# Substitutions in a minibinder against a bifunctional nuclease family protein

The target was a bifunctional nuclease family protein from a Deltaproteobacteria bacterium.

Target sequence: MMKRLELVRVRLCQRCGRGRAELRCEDGRALTVPLDPARARELSDARPVDDVRPFADLALAELGAAGLVASEVVLDVAHGHLRALVSLVRGGEPEVVACTAQEGVGLAVRGALRLYATDEALAHAAPRPDEHEGPSGPGGSETLH

Starting binder: PVTVDLDLDENGEVTIRSNDPEIEKLAKERFREYRKYSNSGEAVFFLTIFLTFHLGIRVTARFHQ

A model of the two together, with the target as the first chain:
């Protein structure tokens, strides 16, 4: 069963360079996706970086050249790791392409695609009580170990 | 049928294998071109699209990140 996700925020630790997308399921469960620093900046910055083309823009153009239209992204678990499945349509035919979770989230956010997670993905990335600690104060950077 | 296997490991290194040596060479060359403009995960995505939809090749990708 798949549940709808929304992007809550993107965090980027400027000291360690670790980033993440914080997502929330419609039923209240949380899911985080690790992001490279450049992708975290792209998703959190209102202005595009002209000297670095956003992945999602290039990917959507490449899909268009192949006659494909992306419709939605599903986060799931394969081989013990989070990944993304991108649903595509070509001439009315459904197609699916697998990619990293980071690339999938980028496509969904930049392309305004519906984003979902399986129950397995939500369980995989759920915070654990012994690992969970509050982030720094509001608007502050998060130090992630 | 021609297949390509892509493996992206936790260090960002990509292994490209095919049962057709010419397709393997083409895939590796195309991947190198994509890497000029993208990170490993992005380049794997672009390569998958190219092989699957432009050449009709069956691609299996595994991600260890």
């Amino acid at each position: 069963m798949m549940k709808r996700l929304e992007l809550v925020r993107v965090r980027l630790c400027q000291r360690c360079g670790r980033g993440r997308a914080e997502l929330r399921c419609e039923d209240g469960r949380a899911l985080t996706v690790p992001l490279d620093p450049a992708r975290a900046r792209e998703l959190s910055d209102a202005r595009p970086v002209d000297d670095v083309r956003p992945f999602a823009d290039l990917a959507l153009a490449e899909l268009g050249a192949a006659g494909l239209v992306a419709s939605e992204v599903v986060l799931d678990v394969a081989h013990g790791h989070l990944r993304a499945l991108v649903s595509l349509v070509r001439g009315g035919e459904p197609e699916v392409v697998a990619c990293t979770a980071q690339e999938g989230v980028g496509l969904a956010v930049r392309g305004a695609l519906r984003l979902y997670a399986t129950d397995e993905a939500l369980a995989h990335a759920a915070p654990r009580p012994d690992e969970h600690e509050g982030p720094s104060g509001p608007g502050g950077s998060e130090t992630l170990h | 049928p021609v297949t390509v296997d892509l493996d992206l490991d936790e260090n960002g290194e990509v292994t490209i294998r095919s049962n057709d040596p010419e397709i393997e060479k083409l895939a590796k060359e195309r991947f190198r071109e994509y890497r000029k403009y993208s990170n490993s995960g992005e380049a794997v995505f672009f390569l998958t699209i190219f092989l699957t939809f432009h050449l009709g090749i069956r691609v299996t990708a595994r991600f260890h990140q």

Every structure was computed and every outcome came from comparing predicted interfaces, so nothing here was measured.

## Step 1: F53M

Scoring F53M suggested much poorer binding. In the binder's second helix, Phe53 had rested against the target's Leu68, Leu88, Arg90, Glu95 and Val97. With methionine, no reliable complex emerged, perhaps because a flexible chain could not replace the broad ring.

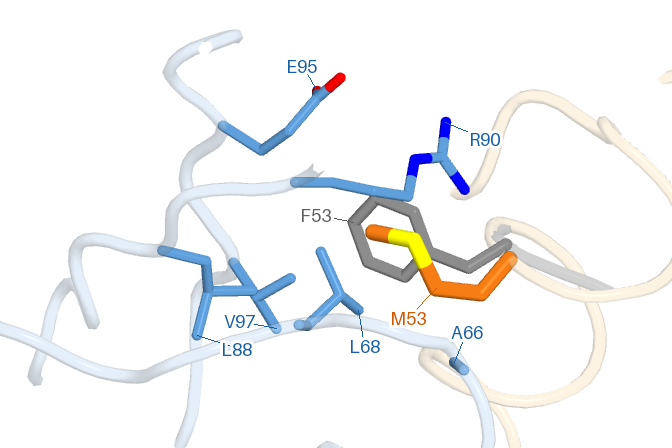
F53M overlaid on the earlier pose near target Leu68, Leu88 and Val97, with the old side chain gray, the new one orange and target residues blue. Throughout, dashed lines are the polar contacts of just the one model drawn; the text follows the consensus of the predictions, so the two can differ.

## Step 2: F63Y

Introducing F63Y was predicted to weaken binding sharply. Phe63, on the binder's third strand, had lain against target Ala98, Cys99 and Thr100. The variant could not be placed with confidence, suggesting little tolerance there for an added hydroxyl.

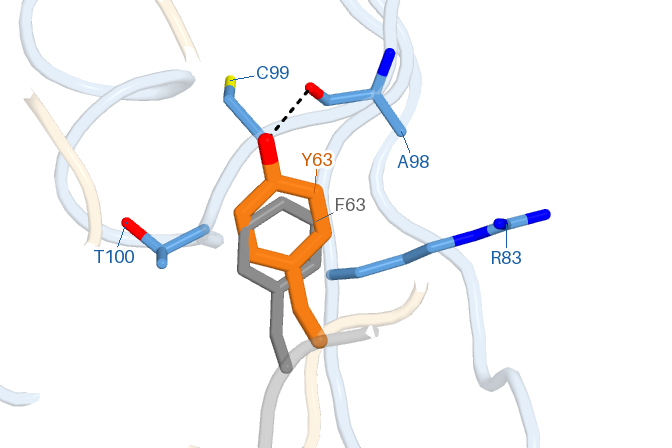
F63Y beside target Arg83, Ala98, Cys99 and Thr100.

## Step 3: I49F

In the computational screen, I49F greatly weakened predicted binding. Ile49, in the second helix, had touched target Leu63 and Val97. Phenylalanine left the binding arrangement uncertain, possibly because the ring was too bulky for that space.

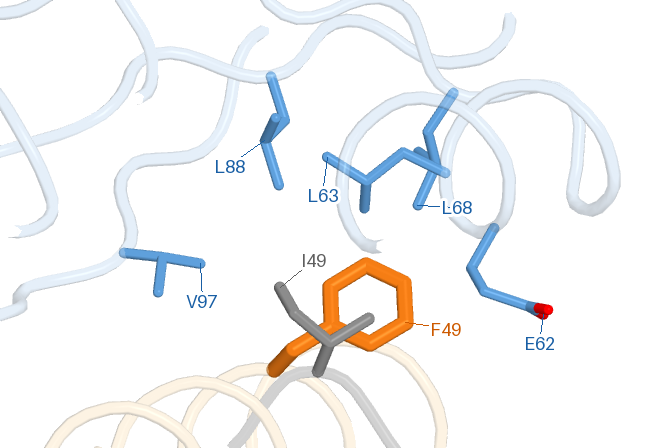
I49F among target Leu63, Leu68, Leu88 and Val97.

## Step 4: F46L

In the F46L variant, the binder's modelled hold was weaker. Phe46, also in the second helix, had spanned Phe55, Leu58, Ala59 and Glu62 along a target helix. Leucine kept only Phe55, apparently lacking the ring's reach.

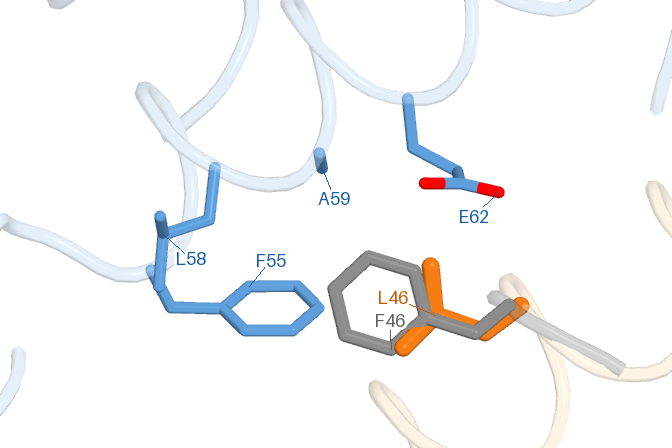
F46L against target Phe55, Leu58, Ala59 and Glu62.

## Step 5: F53L

Scoring F53L pointed to far poorer binding. Like methionine, leucine gave no dependable pose, so hydrophobicity alone seemed insufficient to cover the target patch around Leu68, Leu88 and Val97.

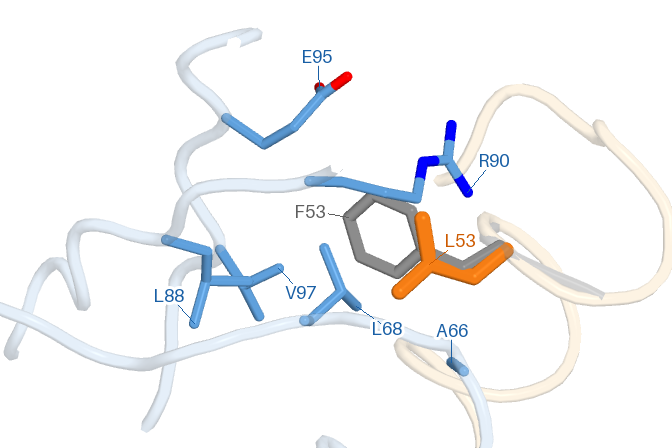
F53L superimposed on the earlier pose near target Leu68, Leu88 and Val97.

## Step 6: F46M

With F46M introduced, binding was expected to weaken. Methionine retained target Phe55, Ala59 and Glu62 but missed Leu58. Elsewhere, binder Phe45 lost target Phe55 and Leu63, and binder Arg62 left target His79. The ring may have helped seat other residues too.

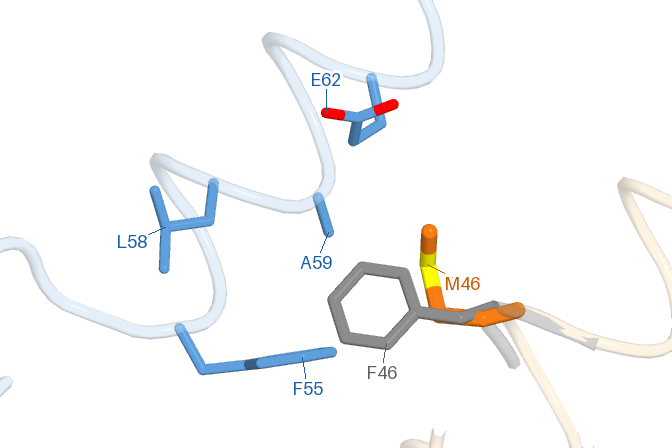
F46M beside target Phe55, Leu58, Ala59 and Glu62.

## Step 7: T52K

The screen predicted that T52K would strengthen binding, and it became the current lead. Thr52, in the second helix, had made no consistent target contact. Lysine formed a hydrogen bond to the backbone of target Val96, its length probably bringing a donor within reach of that strand.

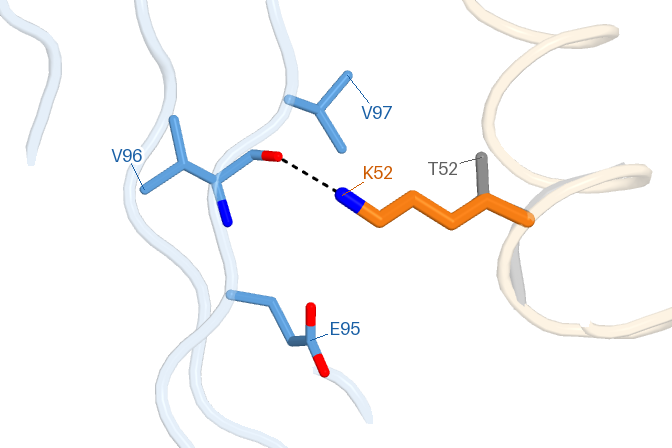
T52K near target Glu95, Val96 and Val97.

## Step 8: F46M with Lys52 present

In this F46M variant, the predicted hold was weaker than the current lead's. Methionine again missed target Leu58, and binder Phe45 again lost target Phe55. Binder Ser38 picked up Phe55, which apparently did not compensate.

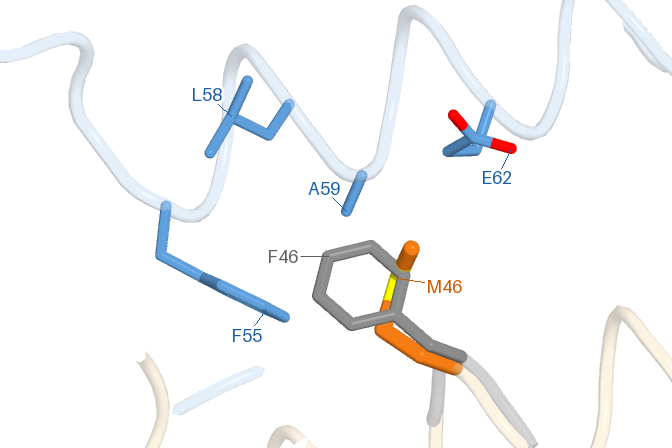
F46M facing target Phe55, Leu58, Ala59 and Glu62.

## Step 9: Y37I

Scoring Y37I suggested poorer binding. Tyr37, in the binder's first helix, had no lasting contact with the target, and isoleucine merely grazed target Leu58. The contacts did not explain the decline.

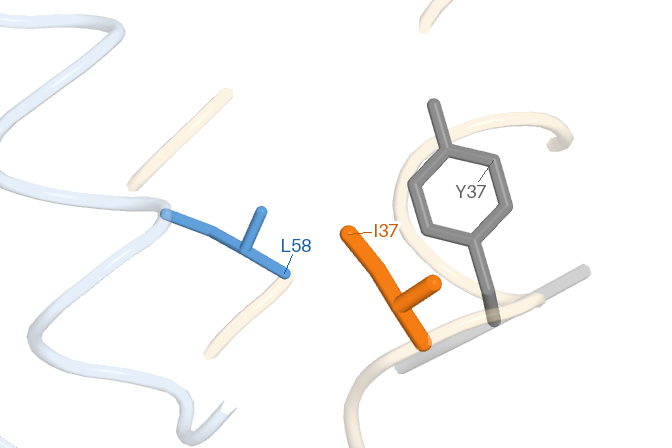
Y37I near target Leu58.

## Step 10: E42Y

Adding E42Y was predicted to improve binding, and the variant, which kept Lys52, became the current lead. Glu42, in the second helix, had formed a salt bridge with target Arg39 and touched Phe55, but sat against the like-charged Glu103. Tyrosine packed against target Phe55, Ala56, Ala59, Glu103 and Leu107 and hydrogen-bonded to the Glu103 backbone. Wider packing, that bond and relief of the repulsion plausibly outweighed the lost salt bridge.

Neighboring binder residues changed partners too. Asn39 gained target Phe55 and a hydrogen bond to Glu103, and Phe45 gained Val86. Phe45 and Phe46 both left Phe55, and Lys52 lost its bond to Val96.

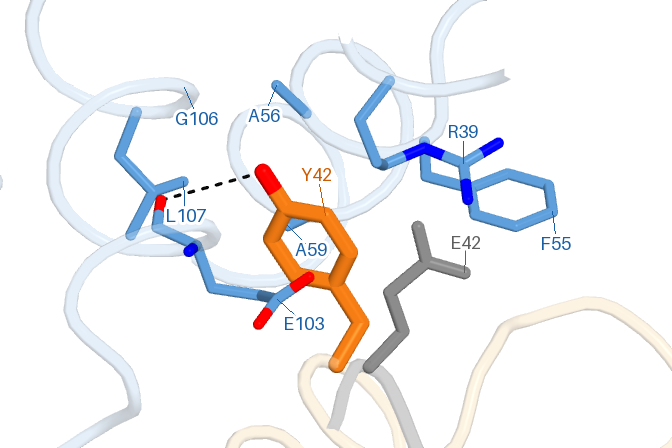
E42Y among target Arg39, Phe55, Ala59, Glu103 and Leu107.

## Step 11: F53E

In the screen, F53E was predicted to weaken binding severely. Besides its packing, Phe53 had by then made a backbone hydrogen bond to target Arg90. Glutamate yielded no credible complex. It removed the ring, as methionine and leucine had, and would also have put a negative charge near the target's leucines and Glu95.

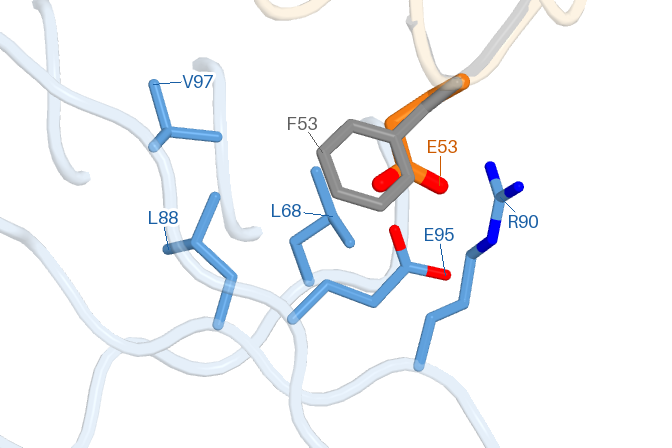
F53E laid over the earlier pose near target Leu88, Arg90 and Glu95.

## Step 12: N39E

The N39E variant had a much weaker modelled hold. Asn39, in a binder loop, had touched target Phe55 and hydrogen-bonded to Glu103. Glutamate kept Phe55 and gained a salt bridge with target Arg39, but lost the hydrogen bond and approached target Asp36. The nearby acids probably favored a neutral amide.

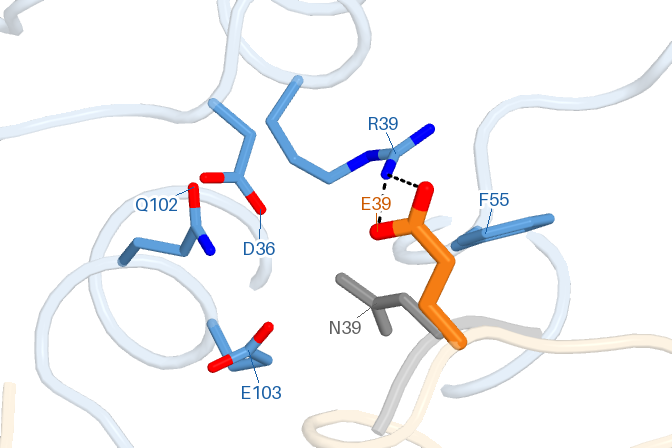
N39E near target Asp36, Arg39, Phe55 and Glu103.

## Step 13: L8F

Scoring L8F indicated far poorer binding. Leu8, on the binder's first strand, had only brushed target Thr100, whereas phenylalanine packed against it. Binder Lys52 traded packing with target Glu95 and Val97 for its Val96 bond, and binder Arg62 lost target His79. These shifts did not clearly account for so large a drop.

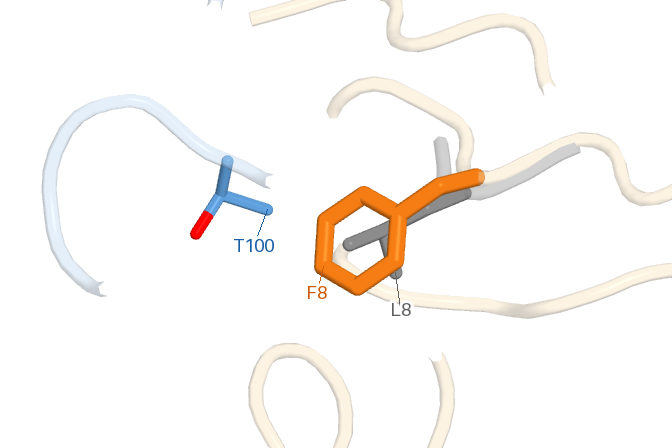
L8F beside target Thr100.

## Step 14: F45I

Once F45I was introduced, binding was expected to fall steeply. From the second helix, Phe45 had bridged target Leu63 and Leu107 on helices and Val86, Val97 and Cys99 on strands. No trustworthy pose remained with isoleucine, which was probably too small to span that hydrophobic pocket.

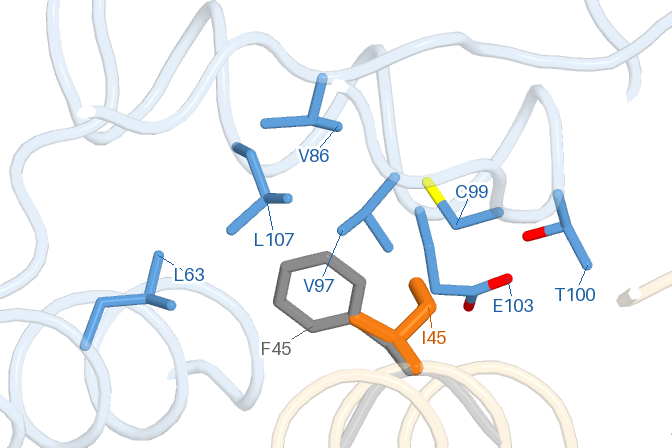
F45I placed on the earlier pose among target Leu63, Val86, Val97, Cys99 and Leu107.

## Step 15: Y42F

The screen predicted much weaker binding for Y42F. Removing only the hydroxyl left no convincing complex. This suggested that the ring depended on tyrosine's hydrogen bond to the target's Glu103 backbone to sit well.

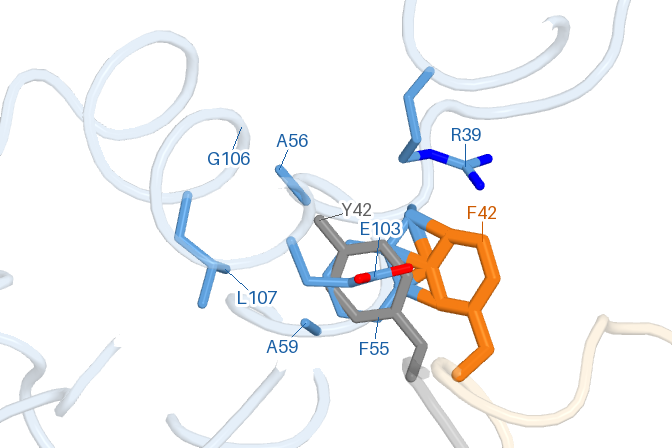
Y42F near target Phe55, Glu103, Gly106 and Leu107.

## Step 16: S38F

In the S38F variant, the predicted hold was stronger, and it became the current lead, retaining Tyr42 and Lys52. Ser38, in a binder loop, had touched only target Phe55. Phenylalanine also covered Leu58 and Ala59, probably burying more of that nonpolar helix face. Binder Phe46 gained target Leu63, Ile49 switched from Leu63 to Leu88, and Lys52 exchanged its packing with Glu95 and Val97 for the Val96 backbone bond.

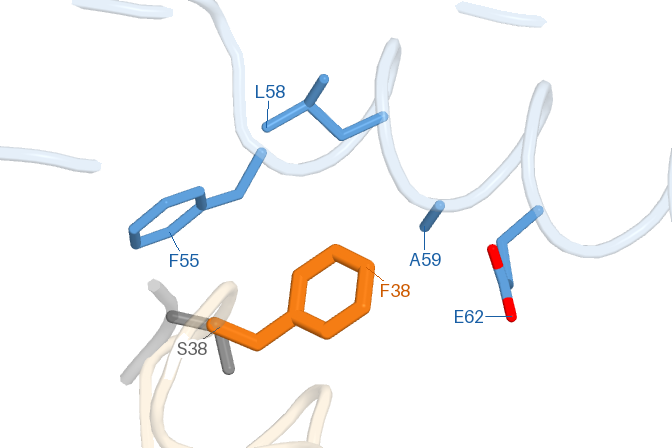
S38F against target Phe55, Leu58, Ala59 and Glu62.

## Step 17: Y42H

Scoring Y42H suggested much poorer binding. Histidine touched target Arg39, Phe55 and Glu103 and hydrogen-bonded to both charged residues, but lost Ala56, Ala59 and Leu107. Binder Phe45 and Phe46 returned to target Phe55, while Phe38 lost Leu58 and Ala59. Polar contacts evidently could not replace tyrosine's combination of reach and hydrogen bonding.

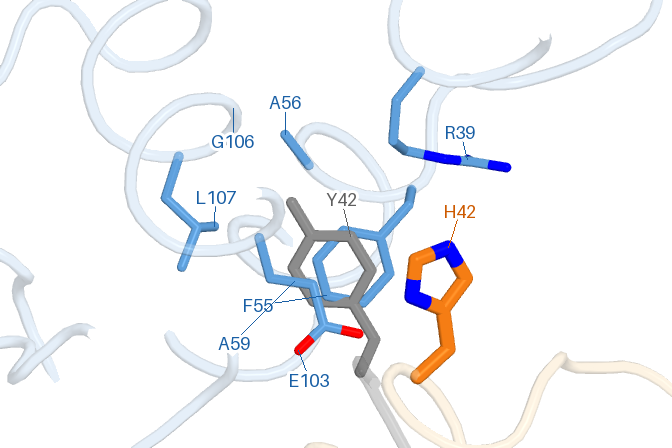
Y42H among target Arg39, Phe55, Glu103 and Leu107.

## Step 18: Y42V

Introducing Y42V was predicted to weaken binding greatly, and no pose could be assigned confidently. Valine offered neither a ring to reach target Ala56, Ala59 and Leu107 nor a donor for the Glu103 backbone.

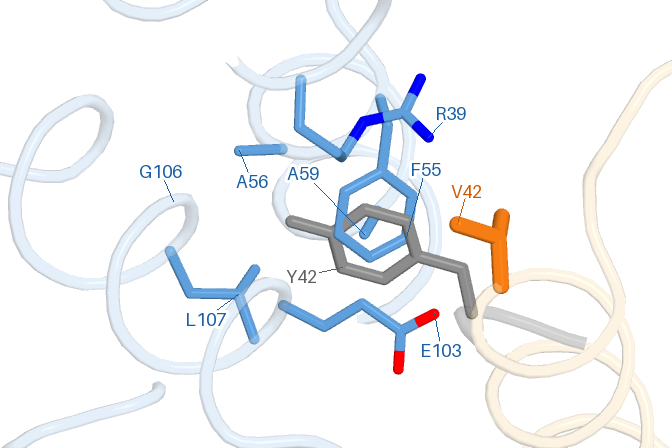
Y42V near target Phe55, Ala56, Ala59, Glu103 and Leu107.

## The final design

The best design came from step 16 and carried S38F, E42Y and T52K. It was predicted to bind far better than the starting binder, with a confidently modelled interface.

Final binder: PVTVDLDLDENGEVTIRSNDPEIEKLAKERFREYRKYFNSGYAVFFLTIFLKFHLGIRVTARFHQ

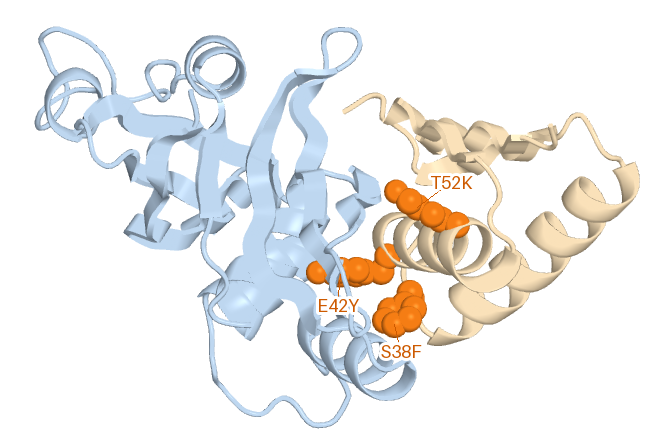
The whole final complex, with the target pale blue, the binder pale orange and the side chains that differ from the start as orange spheres.

## What this target wants from a binder

The predictions favored a largely aromatic face on the binder's second helix. Phe45 filled the pocket between the target's helices and strands, Phe46 lay against target Ala59, Glu62 and Leu63, and Phe53 covered the patch around Leu68 and Leu88. Every non-aromatic replacement tried at these positions fared worse. Position 49, against target Leu88 and Val97, preferred isoleucine to a ring.

Position 42 favored tyrosine over glutamate, phenylalanine, histidine and valine, probably because it both packed broadly and bonded to the target's Glu103 backbone. Around this core, the predictions favored phenylalanine at 38 over target Phe55 and Leu58, neutral asparagine at 39, and phenylalanine at 63 against target Ala98 to Thr100. They also favored lysine at 52, which in the final model bonded to the target's Val96 backbone and formed a salt bridge with Glu95.

The predictions argued against acids near target Asp36 and Glu103 or in place of binder Phe53, a hydroxyl at 63, phenylalanine at 8 and isoleucine at 37. The gains came where a longer side chain added packing or a backbone hydrogen bond while the existing phenylalanines were kept.